The starting design is a 76-residue minibinder that sits, mainly through helices 2 and 4, against a daunorubicin ABC transporter ATPase from Halobacteria.

Target: MTDETNESEIEESRANVRQTDAERSDHRSISTDNLTKEYDGTTAVDGLNLEVEPGTVYGFLGPNGAGKTTTIKMLTALIRPTSGSGRVAGISIIDREQLVEHIGYLPESPPIHEELTAREQLEYHGGLRGMGPAEIDERIESLLERLDLAADADDRIVTYSKGMRQKTGLIQAIMHEPDVVFLDEPTSGLDPRAARTVREVITELAASGTTVFLSTHILPVVERIATEVGILYEGELVEEGDPETLVERMETGDDSTLEDVFLDVTTTAE

Starting design: MKIRFLISSFFNEKIRKVLEEDFKEAVSFVNELYNNGDDDVDDVLPDLTSEEPDFLLYLVYLWYDSILKFLSSVFE

The two are predicted to dock like this:
Amino acid sequence: MTDETNESEIEESRANVRQTDAERSDHRSISTDNLTKEYDGTTAVDGLNLEVEPGTVYGFLGPNGAGKTTTIKMLTALIRPTSGSGRVAGISIIDREQLVEHIGYLPESPPIHEELTAREQLEYHGGLRGMGPAEIDERIESLLERLDLAADADDRIVTYSKGMRQKTGLIQAIMHEPDVVFLDEPTSGLDPRAARTVREVITELAASGTTVFLSTHILPVVERIATEVGILYEGELVEEGDPETLVERMETGDDSTLEDVFLDVTTTAE
Amino acid sequence: MKIRFLISSFFNEKIRKVLEEDFKEAVSFVNELYNNGDDDVDDVLPDLTSEEPDFLLYLVYLWYDSILKFLSSVFE
Repeated sequence: MTDETNESEIEESRANVRQTDAERSDHRSISTDNLTKEYDGTTAVDGLNLEVEPGTVYGFLGPNGAGKTTTIKMLTALIRPTSGSGRVAGISIIDREQLVEHIGYLPESPPIHEELTAREQLEYHGGLRGMGPAEIDERIESLLERLDLAADADDRIVTYSKGMRQKTGLIQAIMHEPDVVFLDEPTSGLDPRAARTVREVITELAASGTTVFLSTHILPVVERIATEVGILYEGELVEEGDPETLVERMETGDDSTLEDVFLDVTTTAE
Repeated sequence: MKIRFLISSFFNEKIRKVLEEDFKEAVSFVNELYNNGDDDVDDVLPDLTSEEPDFLLYLVYLWYDSILKFLSSVFE
């Protein structure tokens, strides 16, 4: 049926251009529409509406228990939303098979085998990602050097500090060069030098065009590296905006909800 | 057999054994969720963040659709 061909040709032409432009502009973006997750009648994330532009470091700030990890798990398609929808890199979050190859994910505890060396772990992970042996060797050599792990790469991970384990997990999240990377508390509990190295790599990823979505309950992390901030409290996105403006508003206490967030997050480095 | 298991022929024996055990563990986990009488296994992963090892969740993240296809083929 080709009814309305004349009018439809004009509309189809405009719609096709908009669809093509949206797909190209969305390959590194994150968006949600009333994204919700409920567990046994308790709402963990309630009506979340996100718009994350390509190439930003989006800081998802909130106290522990605010719904940050649940949000990341929905956006990475590990769990399904109860209602609402989302798209990451132009792909619906319910299409896990397509989505997984375009994203990186670092959960709060790095997913590593302690009996392996870091090199062995990264070779294993690169193989899971379908990378060839030469590609794996080149990527992990570069990243191990950048994260100051090259000298330790052939030691068993069981001997690694928390910072060394987190760095290894970060390499796993980015070695396949994803369009969007999700980092759950990537610097929490790290010594200052390790935390700085991790923050520098995050900033470099964004400078190269990768979109970084990171969760944290530590306000200074947002202040140091986020280009945009979303504040999550009791499952709701209560504010979004420029890090400098939002931090000032939280500290002045002129908004009772932002004051509650300020009281519940960590306000000092370490 | 899944393509990612076939790729294991490029790894040394130690890594390949780890990969085989990881796949078995992930399959067992997803199969348990699928067989607990829930109609939608994606909706029944509610407490994985607080009590499941992050490594198991990461395996499920990477392998989930392959595991579902594998389980479907076994039960036909």

Binder helix 2 meets the target's His113, Glu120 and Tyr124, while helix 4 reaches its Pro111 and Leu128. All structures and binding effects here are computed, and none has been tested experimentally.

## Step 1

Problem: Binder Phe11 grazes target Tyr124, Lys14 and Ile15 contact target Glu120, and Leu62 brushes target Val100. Are arginines in place of Phe11 and Lys14, valine in place of Ile15 and phenylalanine in place of Leu62 a predicted improvement?

Solution: Yes, and all four carry forward. The binder shifts, Arg14 preserves a salt bridge to target Glu120, and Phe62 rests against target Val100, His125 and Arg129. That fuller packing may contribute, but no substitution is tested alone.

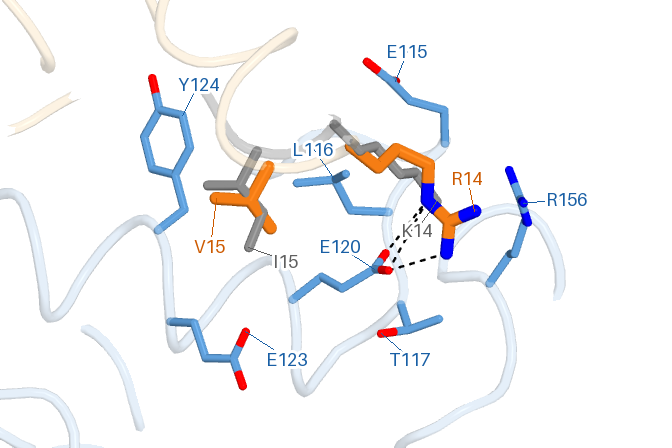
Arginine and valine in place of Lys14 and Ile15 near target Glu120 and Tyr124, with old side chains gray, new ones orange and target residues blue. These views use one predicted model apiece and draw its polar contacts as dashes; the text counts only contacts that most of the models share.

## Step 2

Problem: Binder Val18 contacts target His113, Leu116 and Tyr124, and Asp42 pairs with target Arg96. Where do glutamine in place of Val18 and arginine in place of Asp42 land against the best design so far?

Solution: On par in the prediction, so neither is kept. Gln18 loses Leu116. Arg42 adds packing, perhaps offset by repulsion from target Arg80 and Arg96.

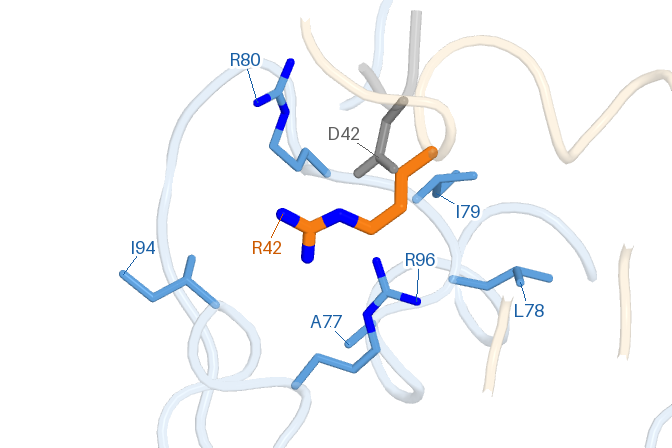
Arginine in place of Asp42 near target Arg80 and Arg96, with the old binder overlaid on the new pose.

## Step 3

Problem: Binder Asn12 and Val15 touch target Glu120, Phe55 meets target Pro111, and Tyr61 covers target Leu78 and Val100. Would tyrosine, lysine, tryptophan and glutamine in their respective places help or hurt?

Solution: They hurt predicted binding badly and are dropped. No reliable pose emerges, so contacts cannot explain the result.

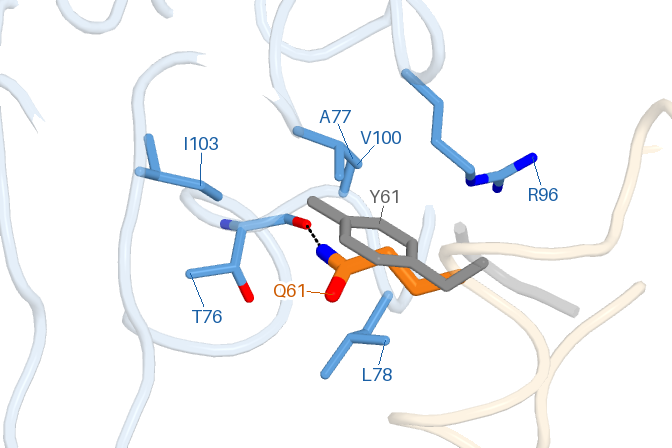
Glutamine in place of Tyr61, with target Thr76, Leu78 and Val100.

## Step 4

Problem: Binder Leu59 leans on target Leu128. Is threonine in place of Leu59 expected to improve binding?

Solution: No, it is roughly equal, and leucine stays. Thr59 only skims target Tyr124, but binder Leu19 now reaches Leu128, possibly compensating.

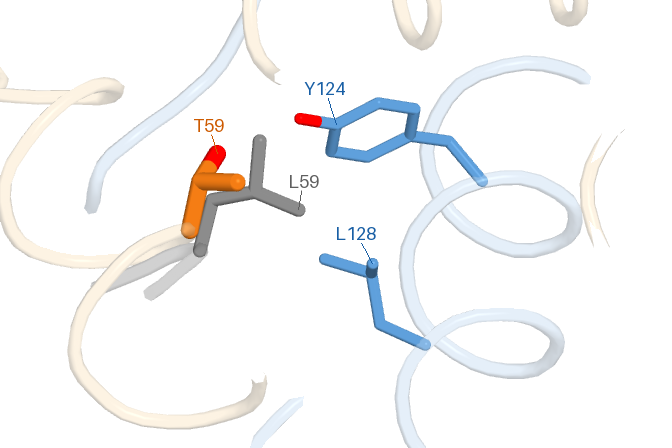
Threonine in place of Leu59 near target Tyr124 and Leu128.

## Step 5

Problem: Binder Pro53, in a loop, touches target Pro107. Where does valine in place of Pro53 land?

Solution: On par in predicted binding, so proline remains. Val53 makes no lasting contact, and a new salt bridge from binder Asp54 to target Lys73 may balance losses elsewhere.

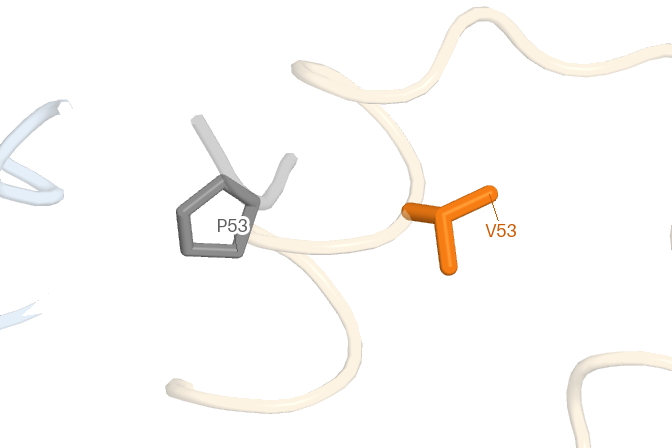
Valine in place of Pro53, with the old binder overlaid on the new pose.

## Step 6

Problem: Binder Asp42 contacts target Arg80 and Arg96, and Phe55 meets target Pro111, His113 and Tyr124. Would phenylalanine in place of Asp42 and histidine in place of Phe55 help or hurt?

Solution: They are predicted to help, and both are kept. Phe42 lies against target Ala77 and both arginines, while His55 hydrogen-bonds to the backbone of target Ile112. Aromatic rings pack well along arginine, though either substitution could be responsible.

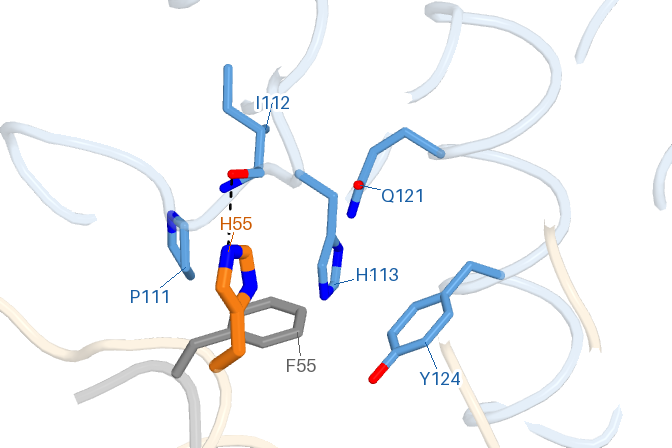
Histidine in place of Phe55 near target Pro111, Ile112 and His113.

## Step 7

Problem: Binder Phe10 touches target Tyr124 and Gly127, Asp22 hydrogen-bonds to target His113 and Tyr124, and Leu59 meets target Leu128. Are tryptophan in place of Phe10, glycine in place of Asp22 and methionine in place of Leu59 a predicted improvement?

Solution: No, a large step backward, and none stays. The binder shifts and Gly22 offers no hydrogen bonds. That loss, with glycine's tendency to loosen helices, is a plausible cause, though not an isolated one.

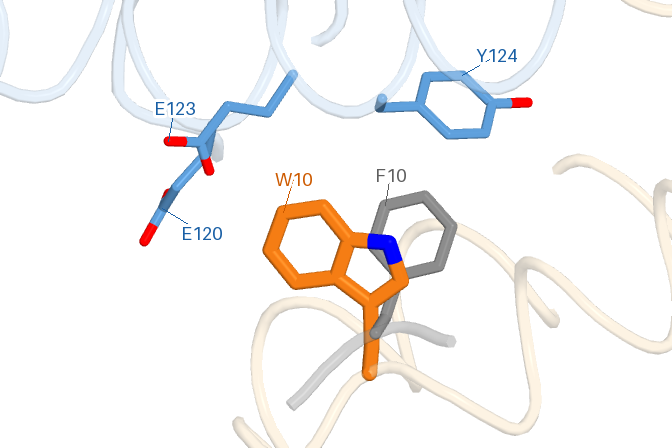
Tryptophan in place of Phe10 near target Glu123 and Tyr124, with the old binder overlaid on the new pose.

## Step 8

Problem: Binder Arg14 forms a salt bridge with target Glu120 and hydrogen-bonds to the backbone of target Glu115. Where does leucine in place of Arg14 land?

Solution: Far below the best design so far in predicted binding, so arginine stays. Leu14 touches only target Leu116, and the pose moves. This acidic patch apparently needs a positive partner.

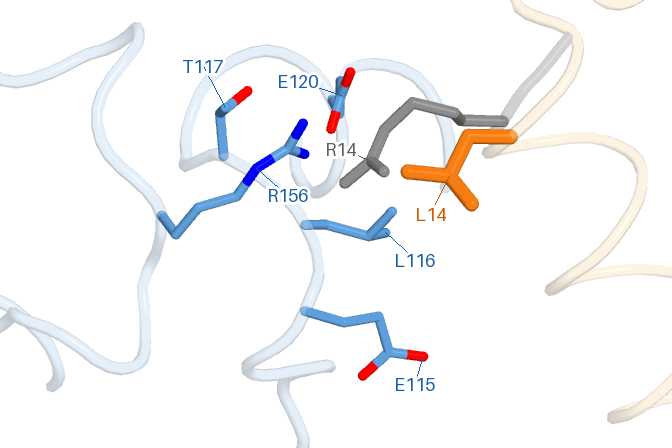
Leucine in place of Arg14 near target Glu115, Leu116 and Glu120.

## Step 9

Problem: Binder Met1 has no stable contact, Leu6 touches target Gly127, His55 bonds to target Ile112, and Phe62 meets target Val100 and Arg129. Would glutamates in place of Met1 and Phe62, asparagine in place of Leu6 and tryptophan in place of His55 help or hurt?

Solution: They hurt modeled binding and are discarded. Asn6 loses contact, Trp55 lacks the backbone hydrogen bond, and Glu62 trades packing for a salt bridge with Arg129. Any of these could matter.

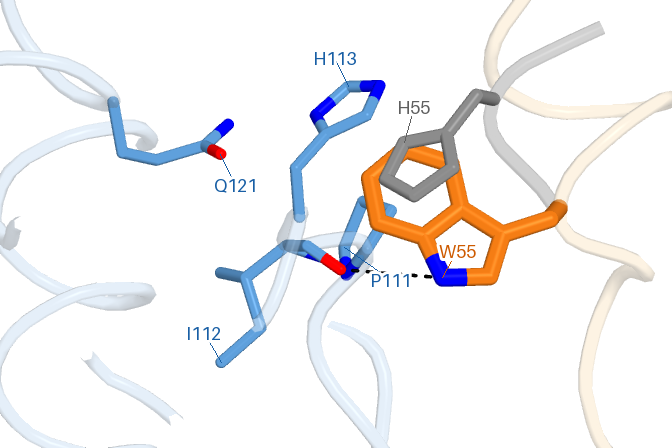
Tryptophan in place of His55 near target Pro111, Ile112 and His113.

## Step 10

Problem: Binder Val41, in helix 3, makes no consistent target contact. Is isoleucine in place of Val41 a predicted improvement?

Solution: Yes, and it carries forward. Ile41 reaches target Arg96, while binder Phe42 exchanges that residue for target Ile79. The extra carbon probably extends packing across this patch.

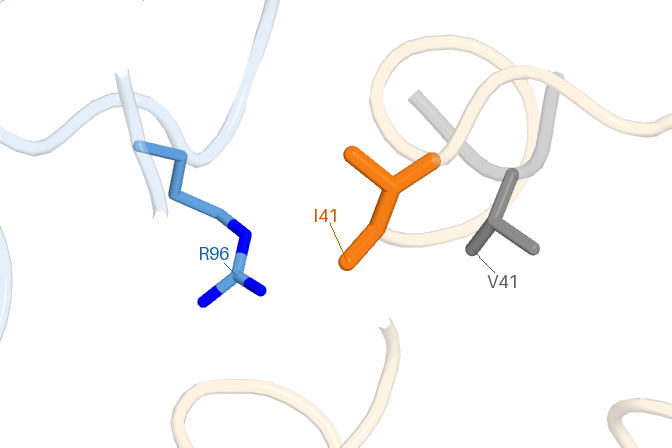
Isoleucine in place of Val41 beside target Arg96.

## Step 11

Problem: Binder Tyr58, in helix 4, touches target Pro111 and His125 and hydrogen-bonds to the backbone of target Tyr105. Where does tryptophan in place of Tyr58 land?

Solution: Above the best design so far in the prediction, and it is kept. Trp58 adds packing against target Tyr105 and Pro107, and its hydrogen bond goes to the Pro111 backbone. The larger ring likely fills this site better.

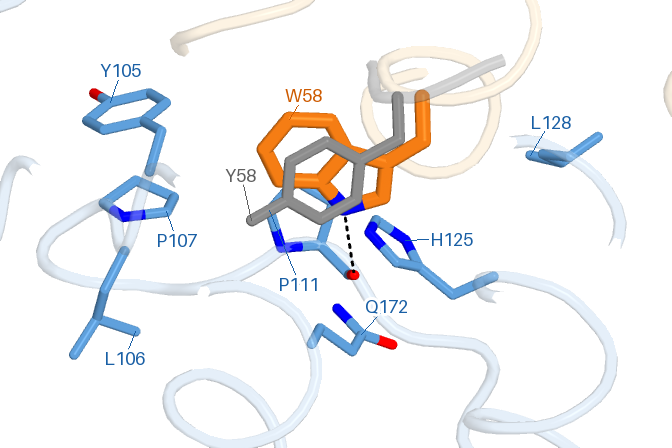
Tryptophan in place of Tyr58 among target Tyr105, Pro107, Pro111 and His125.

## Step 12

Problem: Binder Phe10 rests on target Tyr124 and Gly127. Would methionine in place of Phe10 help or hurt?

Solution: Neither, really, in predicted binding, so phenylalanine remains. Met10 settles against target Glu123 instead, suggesting that this loop position tolerates different packing.

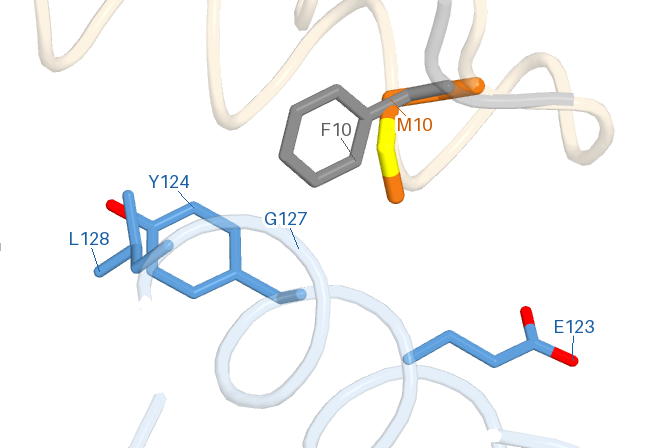
Methionine in place of Phe10 near target Glu123, Tyr124 and Gly127.

## Step 13

Problem: Binder Leu19 touches target Tyr124, Leu45 meets target Leu78, and Tyr61 spans target Thr76, Leu78, Arg96 and Val100. Are tyrosine in place of Leu19, methionine in place of Leu45 and aspartate in place of Tyr61 a predicted improvement?

Solution: No, a major setback, and all are dropped. Tyr19 adds target Leu128, but Met45 loses contact. Asp61 gains a salt bridge with Arg96 while giving up Val100 and a hydrogen bond to the Thr76 backbone. The losses presumably outweigh the gains.

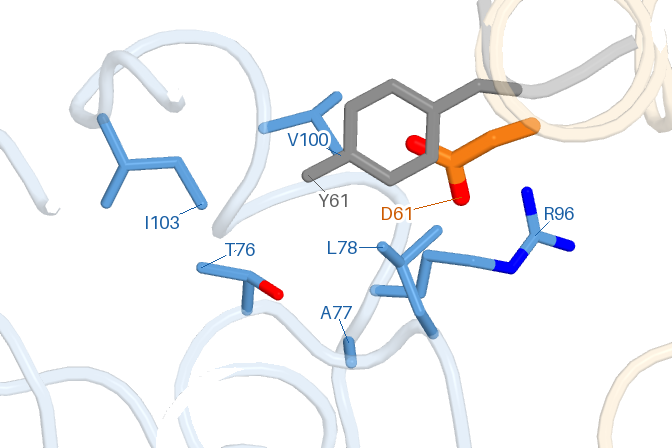
Aspartate in place of Tyr61 near target Thr76, Arg96 and Val100.

## Step 14

Problem: Binder Leu45, in helix 3, lies against target Leu78. Where does valine in place of Leu45 land?

Solution: Far below the best design so far in computed binding, so leucine stays. Val45 seems too short to reach Leu78, and binder Ile41 and Thr49 also lose packing.

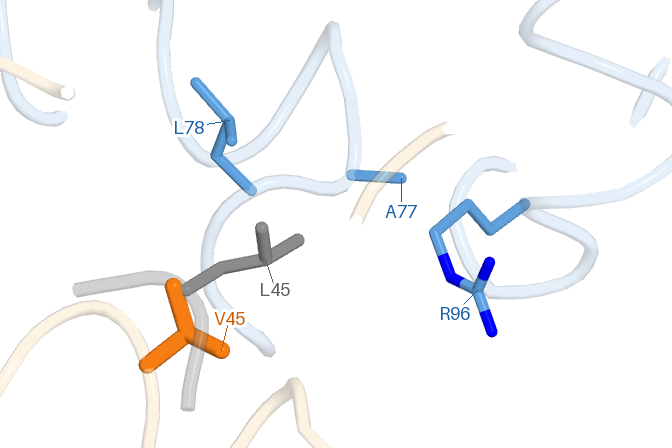
Valine in place of Leu45 near target Ala77, Leu78 and Arg96.

## Step 15

Problem: Binder Asn12 grazes target Glu120 and Glu123, while Glu21 and Asp39 lack stable contacts. Would serine in place of Asn12, arginine in place of Glu21 and threonine in place of Asp39 help or hurt?

Solution: They help predicted binding and are kept. Ser12 makes a backbone hydrogen bond with target Glu123, Arg21 pairs with target Glu115, and Thr39 remains unengaged. Better charge matching may contribute, though the effects cannot be separated.

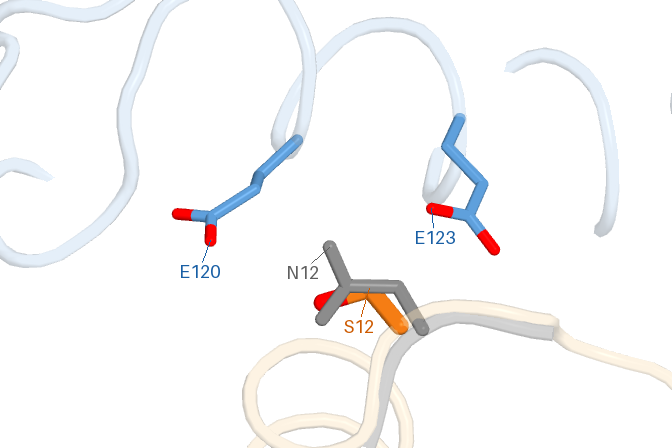
Serine in place of Asn12 near target Glu120 and Glu123.

## What the target wants

The best design overall combines steps 1, 6, 10, 11 and 15, and is predicted to bind far better than the start, with a confidently modeled interface.

Final design: MKIRFLISSFRSERVRKVLERDFKEAVSFVNELYNNGDTDIFDVLPDLTSEEPDHLLWLVYFWYDSILKFLSSVFE

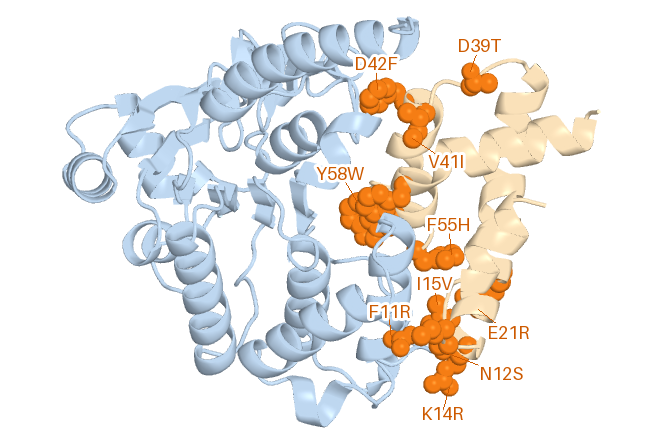
The final complex, with the target pale blue, the binder pale orange and side chains that differ from the start as orange spheres.

The predictions favor a positive side chain at binder position 14 facing target Glu120, leucine at 45 against target Leu78, isoleucine at 41 against target Arg96, and tryptophan at 58 beside target Pro107 and Pro111. Single substitutions support each.

Less certainly, grouped substitutions favor aromatic rings at binder positions 42, 61 and 62, hydrogen-bonding aspartate at 22, arginine at 21 and histidine at 55, although His55 shows no steady contact in the final model. Positions 10, 53 and 59 tolerate some change.

The predictions argue against removing the charge at 14, shortening the side chain at 45, or trading helix 4's aromatic packing for acidic side chains, even where a new salt bridge forms.